Biochemist: Which surface of the target, a bacterial DUF3795 domain-containing protein, does this 88-residue minibinder cover?

The target sequence is: MNSNFIAPCGVDCVNCDFFYQNCTPAFLERMATAAGKTPSELVCKGCREQGGCPLTGTCDTLACIRQQGKDFCYECDRFPCERLLPAKDKADKLPHNLKVYNLCRIKAVGLSRFIEEAKGIRDRYFNGSMIIGKGPQLPDDM

The starting binder is: SENARKIKVFKHNYELQKKNALGVDRSVVQIEKFVDSGDEEFLKVSIEYAEEMLSTFDFDKNGDPYLKLLKKDLIKLRDKAKEKLAAL

Here is the predicted structure of the unmutated complex.
Amino acid sequence: MNSNFIAPCGVDCVNCDFFYQNCTPAFLERMATAAGKTPSELVCKGCREQGGCPLTGTCDTLACIRQQGKDFCYECDRFPCERLLPAKDKADKLPHNLKVYNLCRIKAVGLSRFIEEAKGIRDRYFNGSMIIGKGPQLPDDM
Amino acid sequence: SENARKIKVFKHNYELQKKNALGVDRSVVQIEKFVDSGDEEFLKVSIEYAEEMLSTFDFDKNGDPYLKLLKKDLIKLRDKAKEKLAAL
């Protein structure tokens, strides 16, 4: 149950806009208009349950870690690997650059404690309060 | 107070995200939750920020149907907040 809150790649699904606990009917209708999908297609219960993301479908990172029979990418001998590399695109909108940080934190404190921390970590990431050595601040003018 | 903290977080996130459509949408979702709560301080901040978004963000850009829906929903929320605040 709690494992559906956090993706194998470290994304905190429980805090995602599309996660079923967070989205509203109005939000889903707007996103359906933007994506050319139905509102019900966009509701996310987490990639572990659904086999991928409602917006993009399958996920190679999810497939990779499942093929190894593991729960998180930090359990892989190749961690951190190129699949977890930071992305410049849309970093101000999406928490792409938190994956490795989150995975290291889960390893250090366990899943239950990390779930309690995850919203704060995400908020600090977007607000630019994460300091040197924890990640770059997002520029206001993007 | 908890409400004051939530308002501070909302304002901070709004300032970082207000220049793009998904960021505006995240603020609109939070405004929906604030308005649904009926709390006076949440209603006031919802009206203030809805008015700012309506005046500063280009919801009519390229005739985008998503942006038109977002604007429509934001207007409804602002009006609902005004109605609820007046009833207090």

Structural biologist: It covers the target helix carrying F27, R30, M31 and A34, and extends to target T24, K93 and N127. All the complexes are computed models, so the outcomes too are predicted, not measured.

Biochemist: Binder Y66, in helix 4, rests against target R30, M31 and A34. What does Y66F do?

Structural biologist: The modelled interface deteriorates sharply, leaving no reliable pose. The hydroxyl appears to matter, though the contacts don't show why.

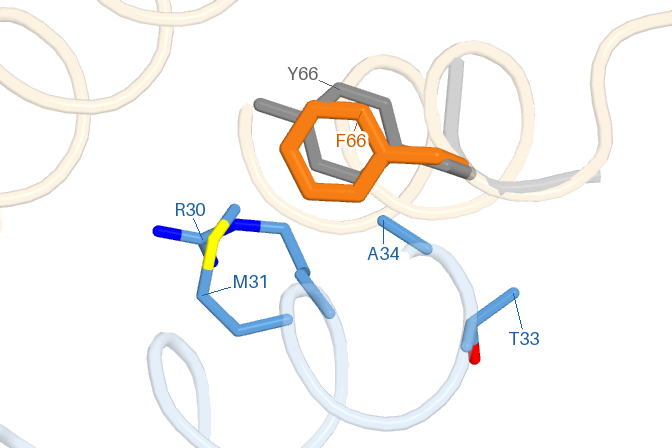
Y66F overlaid on the earlier pose, with the old side chain gray, the new orange, and target R30, M31, T33 and A34 blue. Here and below, any dashes link polar atoms that lie close in one sampled model; the text follows the consensus of the predictions, so the two can differ.

Biochemist: In helix 2, binder E32 hydrogen-bonds to target T24. What about E32R?

Structural biologist: There is a large deterioration, with no dependable placement. Arginine probably cannot replace glutamate as a hydrogen-bond acceptor.

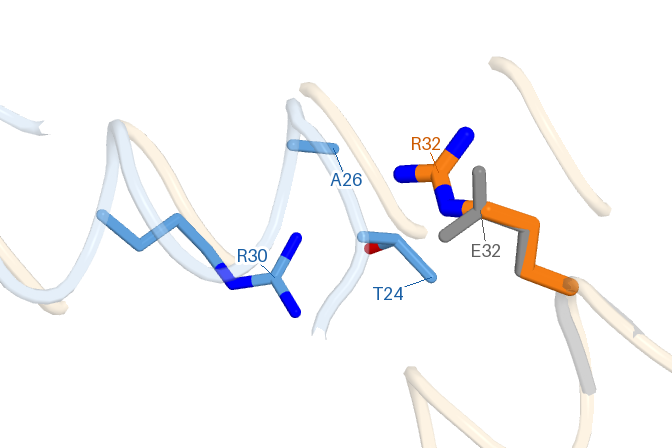
E32R overlaid near target T24, A26 and R30.

Biochemist: And L70F, where the leucine touches target R30?

Structural biologist: The interface deteriorates badly, and the pose becomes uncertain. A rigid ring may be too bulky here.

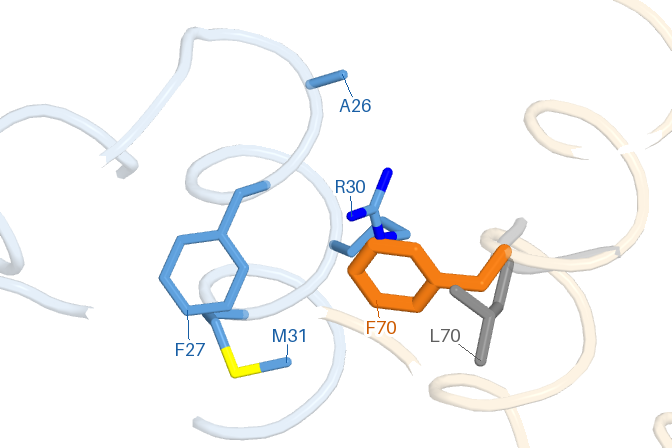
L70F overlaid near target F27, R30 and M31.

Biochemist: L16W+R26V+D73S changes a contact with target N127 and salt bridges to target D17 and R30, respectively. What follows?

Structural biologist: A steep deterioration, without a credible pose. Removing the charge pairs could explain it, but no substitution is isolated.

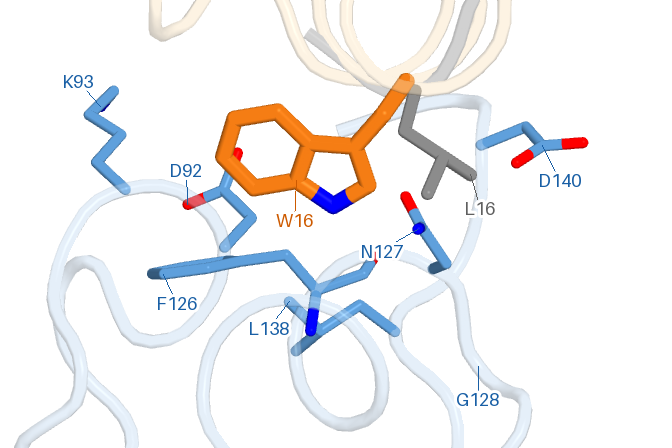
L16W overlaid near target K93, F126 and N127.

Biochemist: What about L16E+K19R, altering that leucine beside target N127 and a loop lysine with no steady partner?

Structural biologist: The modelled interface deteriorates greatly, and placement is unreliable. Possibly a charge is poorly tolerated where leucine packs.

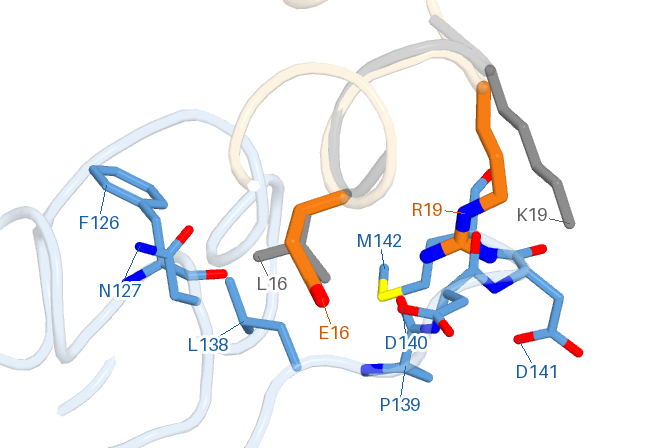
L16E+K19R overlaid near target N127, L138 and D140.

Biochemist: Binder V9, in helix 1, has no consistent target contact. How does V9R fare?

Structural biologist: The interface improves, and this becomes the working design. The arginine forms a salt bridge with target D123 and lies against target L138, so length and charge both seem useful. Binder Q17 and N20 also gain hydrogen bonds to target N127 and D92, respectively.

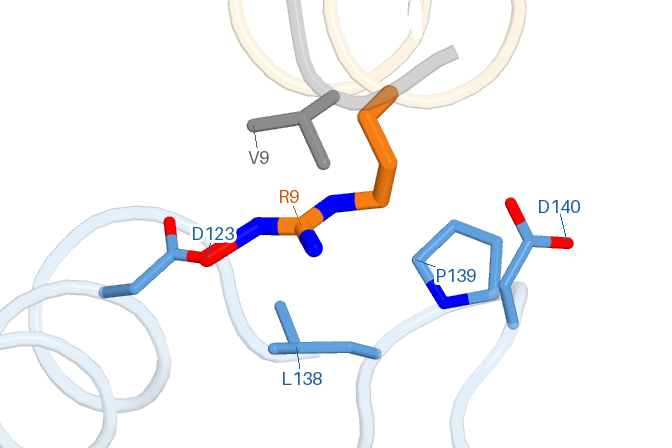
V9R beside target D123, L138 and D140.

Biochemist: Binder N13 hydrogen-bonds to target N127, while binder D36 has no steady partner. What does N13G+D36N give?

Structural biologist: A large improvement, and both are carried forward. The glycine only grazes target F126 and N127, and binder N36 stays unengaged, but binder H12 gains a hydrogen bond to target S129, and binder D25 a salt bridge to target K93. Removing a side chain may let helix 1 settle better, although the two substitutions aren't separated.

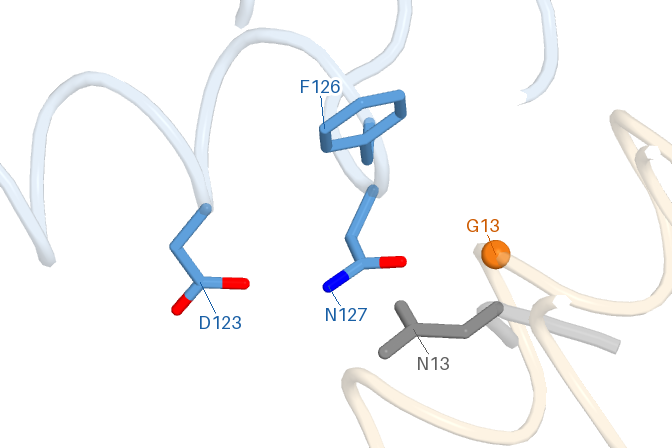
N13G beside target D123, F126 and N127.

Biochemist: Binder R9 now pairs with target D123 and D140, and binder D25 with target R30 and K93. And R9S+D25N?

Structural biologist: The interface deteriorates severely, with no trustworthy pose, probably because neutral side chains cannot keep those salt bridges.

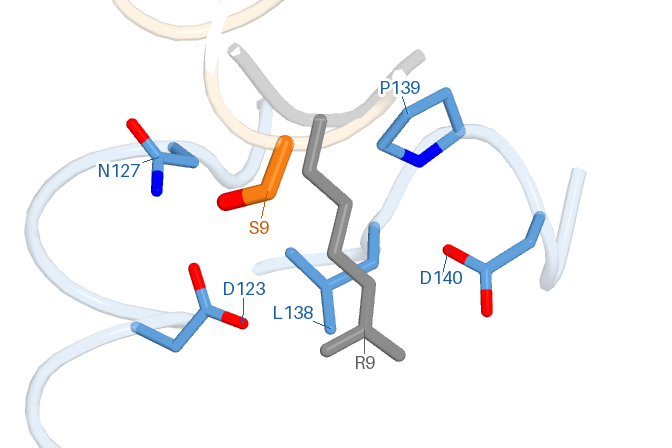
R9S overlaid near target D123, L138 and D140.

Biochemist: K19S+N20D+D64S changes the binder's loops. Of these positions, only N20 touches the target, at D92. What happens?

Structural biologist: The modelled interface improves, and all three join the working design. Binder D20 makes a salt bridge with target K93, while neither serine finds a steady contact. That charge pair is the likeliest contributor, though it isn't tested alone.

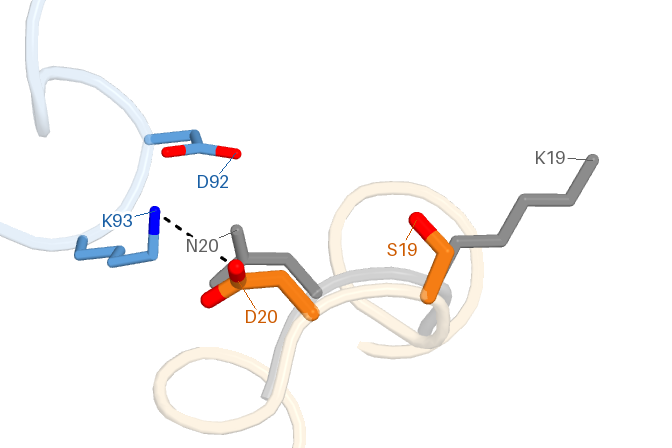
N20D and K19S beside target D92 and K93.

Biochemist: Binder R26 now leans on target F126, and binder Y66 still covers target R30, M31 and A34. What about R26E+Y66I?

Structural biologist: The deterioration is large, and no convincing pose emerges. Charge reversal, loss of the ring, or both could be responsible.

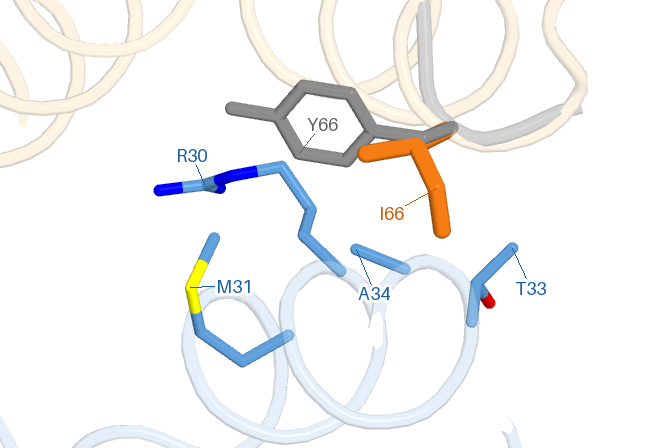
Y66I overlaid near target R30, M31 and A34.

Biochemist: And L22F+E32D, where the leucine touches target K93 and the glutamate bonds to target T24?

Structural biologist: The interface is essentially unchanged in quality, so the working design stays. Phenylalanine adds contacts with target M31 and A34, while aspartate scarcely reaches target T24. A gain may offset a loss.

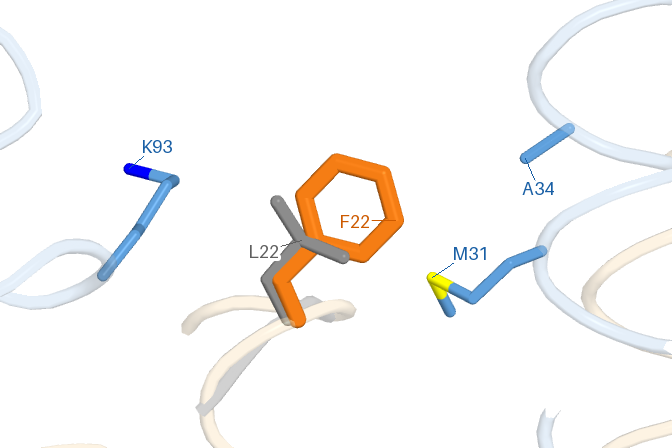
L22F beside target M31, A34 and K93.

Biochemist: What does E32D do alone at that target T24 contact?

Structural biologist: The interface deteriorates. Aspartate, one carbon shorter, seems unable to hold the hydrogen bond. This suggests that L22F compensates in the paired variant.

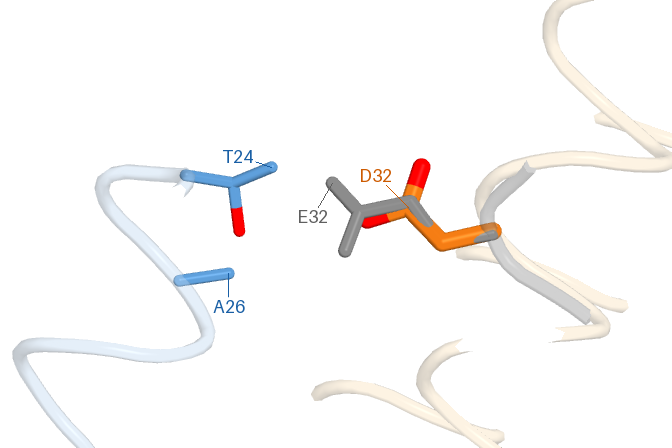
E32D beside target T24 and A26.

Biochemist: Binder H12 hydrogen-bonds to target S129 and the backbone of target N127, and binder L22 meets target K93. How does H12L+L22E fare?

Structural biologist: The modelled interface deteriorates markedly. The binder shifts, and neither new residue holds a contact. Leucine cannot make histidine's side-chain hydrogen bonds, which may unseat helix 1, though L22E could contribute.

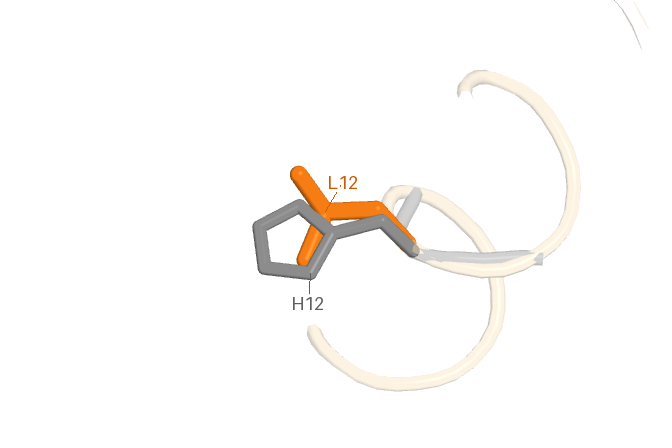
H12L, with the old binder overlaid on the new pose and no target residue close enough to draw.

Biochemist: What about R26E+Y66Q, at the contacts with target F126 and the target's R30 helix?

Structural biologist: It brings a large deterioration and no reliable placement. With R26E present, polar glutamine serves no better than isoleucine, but the blame can't be divided.

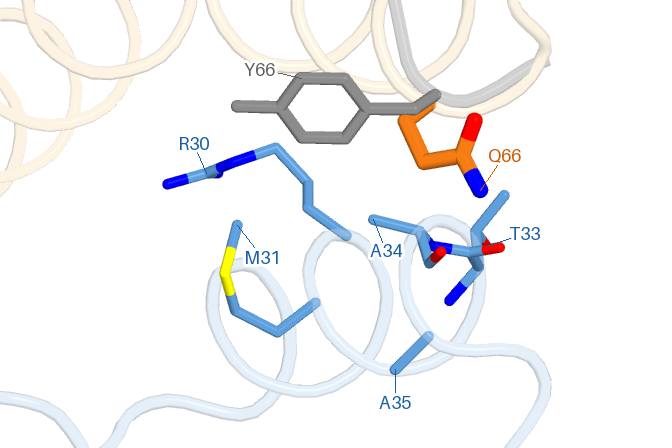
Y66Q overlaid near target R30, M31 and A34.

Biochemist: Binder R5 touches target D140, while binder G13 skims target F126 and N127, and binder P65 skims target T33. And R5N+G13Y+P65S?

Structural biologist: The interface deteriorates strongly. Tyrosine hydrogen-bonds to target D123, but binder H12 loses target G128 and S129, and the asparagine and serine make only glancing contacts. Bulk at position 13 may displace the histidine.

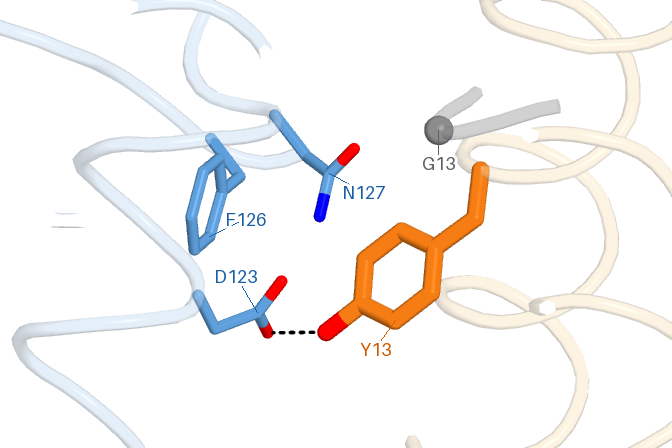
G13Y beside target D123, F126 and N127.

Biochemist: Binder V28 brushes target R30, binder E32 bonds to target T24, and binder L69 lies against target E29 and R30. What does V28Q+E32Q+L69G do?

Structural biologist: The interface deteriorates heavily, leaving the pose in doubt. Glycine removes the leucine's packing and may loosen helix 4, but either glutamine could also matter.

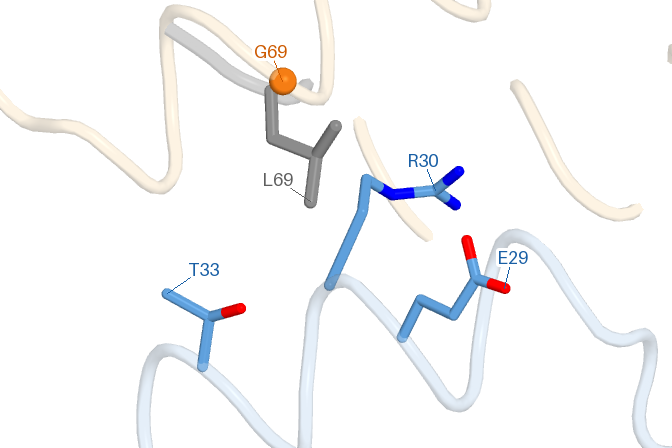
L69G beside target E29, R30 and T33.

Biochemist: And G13N+L22W, changing the glycine near target N127 and the leucine against target K93?

Structural biologist: A large deterioration follows. Asparagine regains its hydrogen bond to target N127 and tryptophan adds target M31, yet binder H12 again loses target G128 and S129. That fits a need for room at position 13, without excluding an effect of tryptophan.

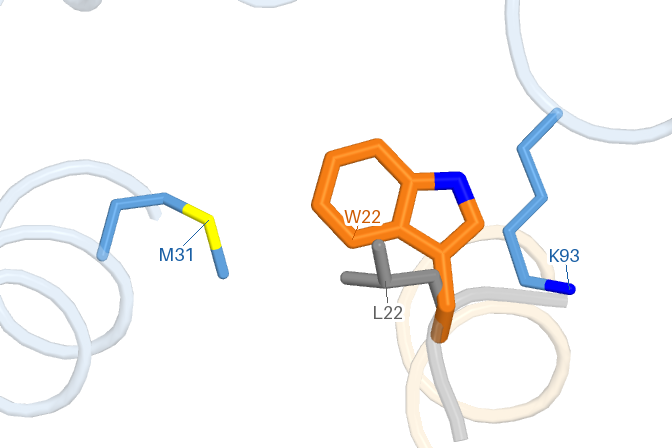
L22W beside target M31 and K93.

Biochemist: What about Q17E+Y66H? The glutamine grazes target D92, and the tyrosine spans target R30, M31 and A34.

Structural biologist: The modelled interface deteriorates sharply. The new histidine keeps only target R30, and the glutamate hardly reaches target N127. Binder R26 also sits near the like-charged target K93. Reduced packing and repulsion may both contribute.

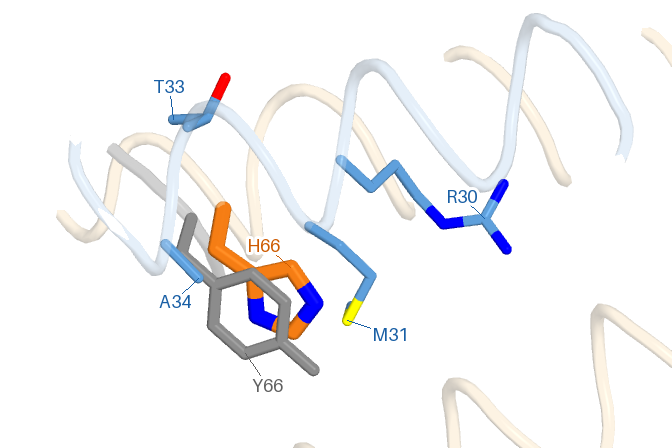
Y66H beside target R30, M31 and A34.

Biochemist: And Y66F+D73S, changing that same tyrosine and the aspartate paired with target R30?

Structural biologist: The deterioration is severe. Phenylalanine keeps the tyrosine's packing partners and serine hydrogen-bonds to target R30, but the salt bridge disappears, and binder L16 and L22 lose contacts. Since Y66F is harmful alone in the starting design, the missing charge may be only part of the cause.

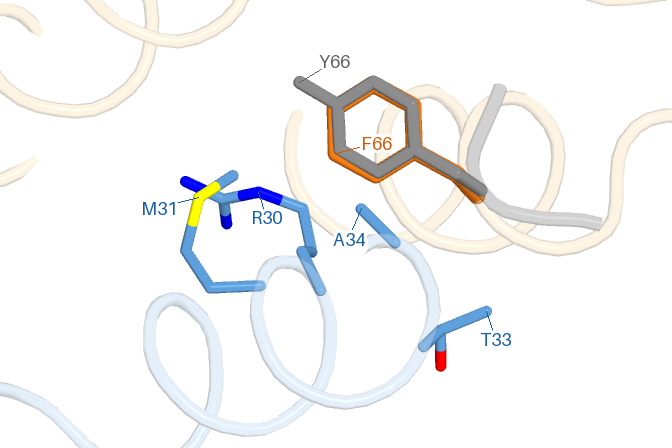
Y66F beside target R30, M31 and A34.

Biochemist: Which design is best overall?

Structural biologist: The one carrying V9R+N13G+K19S+N20D+D36N+D64S, whose interface is confidently modelled and greatly improved over the start.

Its sequence is: SENARKIKRFKHGYELQKSDALGVDRSVVQIEKFVNSGDEEFLKVSIEYAEEMLSTFDFDKNGSPYLKLLKKDLIKLRDKAKEKLAAL

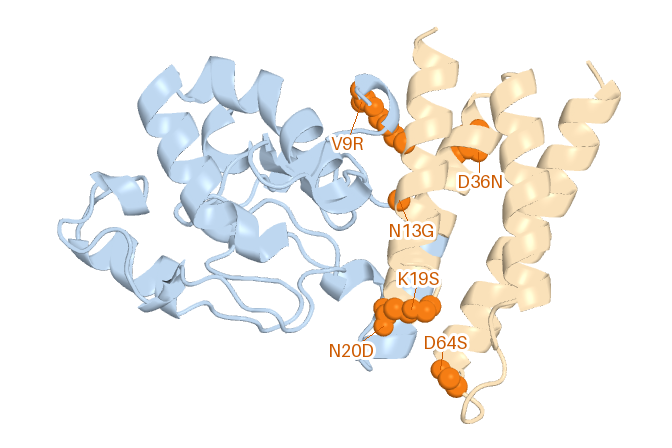
The final complex, with the target pale blue, the binder pale orange and side chains that differ from the start as orange spheres.

Biochemist: So what does this target want from a binder?

Structural biologist: The predictions favor complementary charges: arginine at binder position 9 for target D123 and D140, aspartate at binder 20 for target K93, and aspartates at binder 25 and 73 for target R30. They favor binder Y66, L69 and L70 packed around that target arginine, and a glutamate at binder 32 long enough to reach target T24. On helix 1, they favor binder H12 bonding to target N127 and S129, with glycine beside it.

Single substitutions support the choices at binder positions 9, 32, 66 and 70; the rest are inferred from combined variants. Binder position 22 appears to accept phenylalanine. The predictions argue against removing the salt bridges, replacing binder Y66, or enlarging binder positions 13 and 70, since even a new contact can come at the expense of a neighbor's.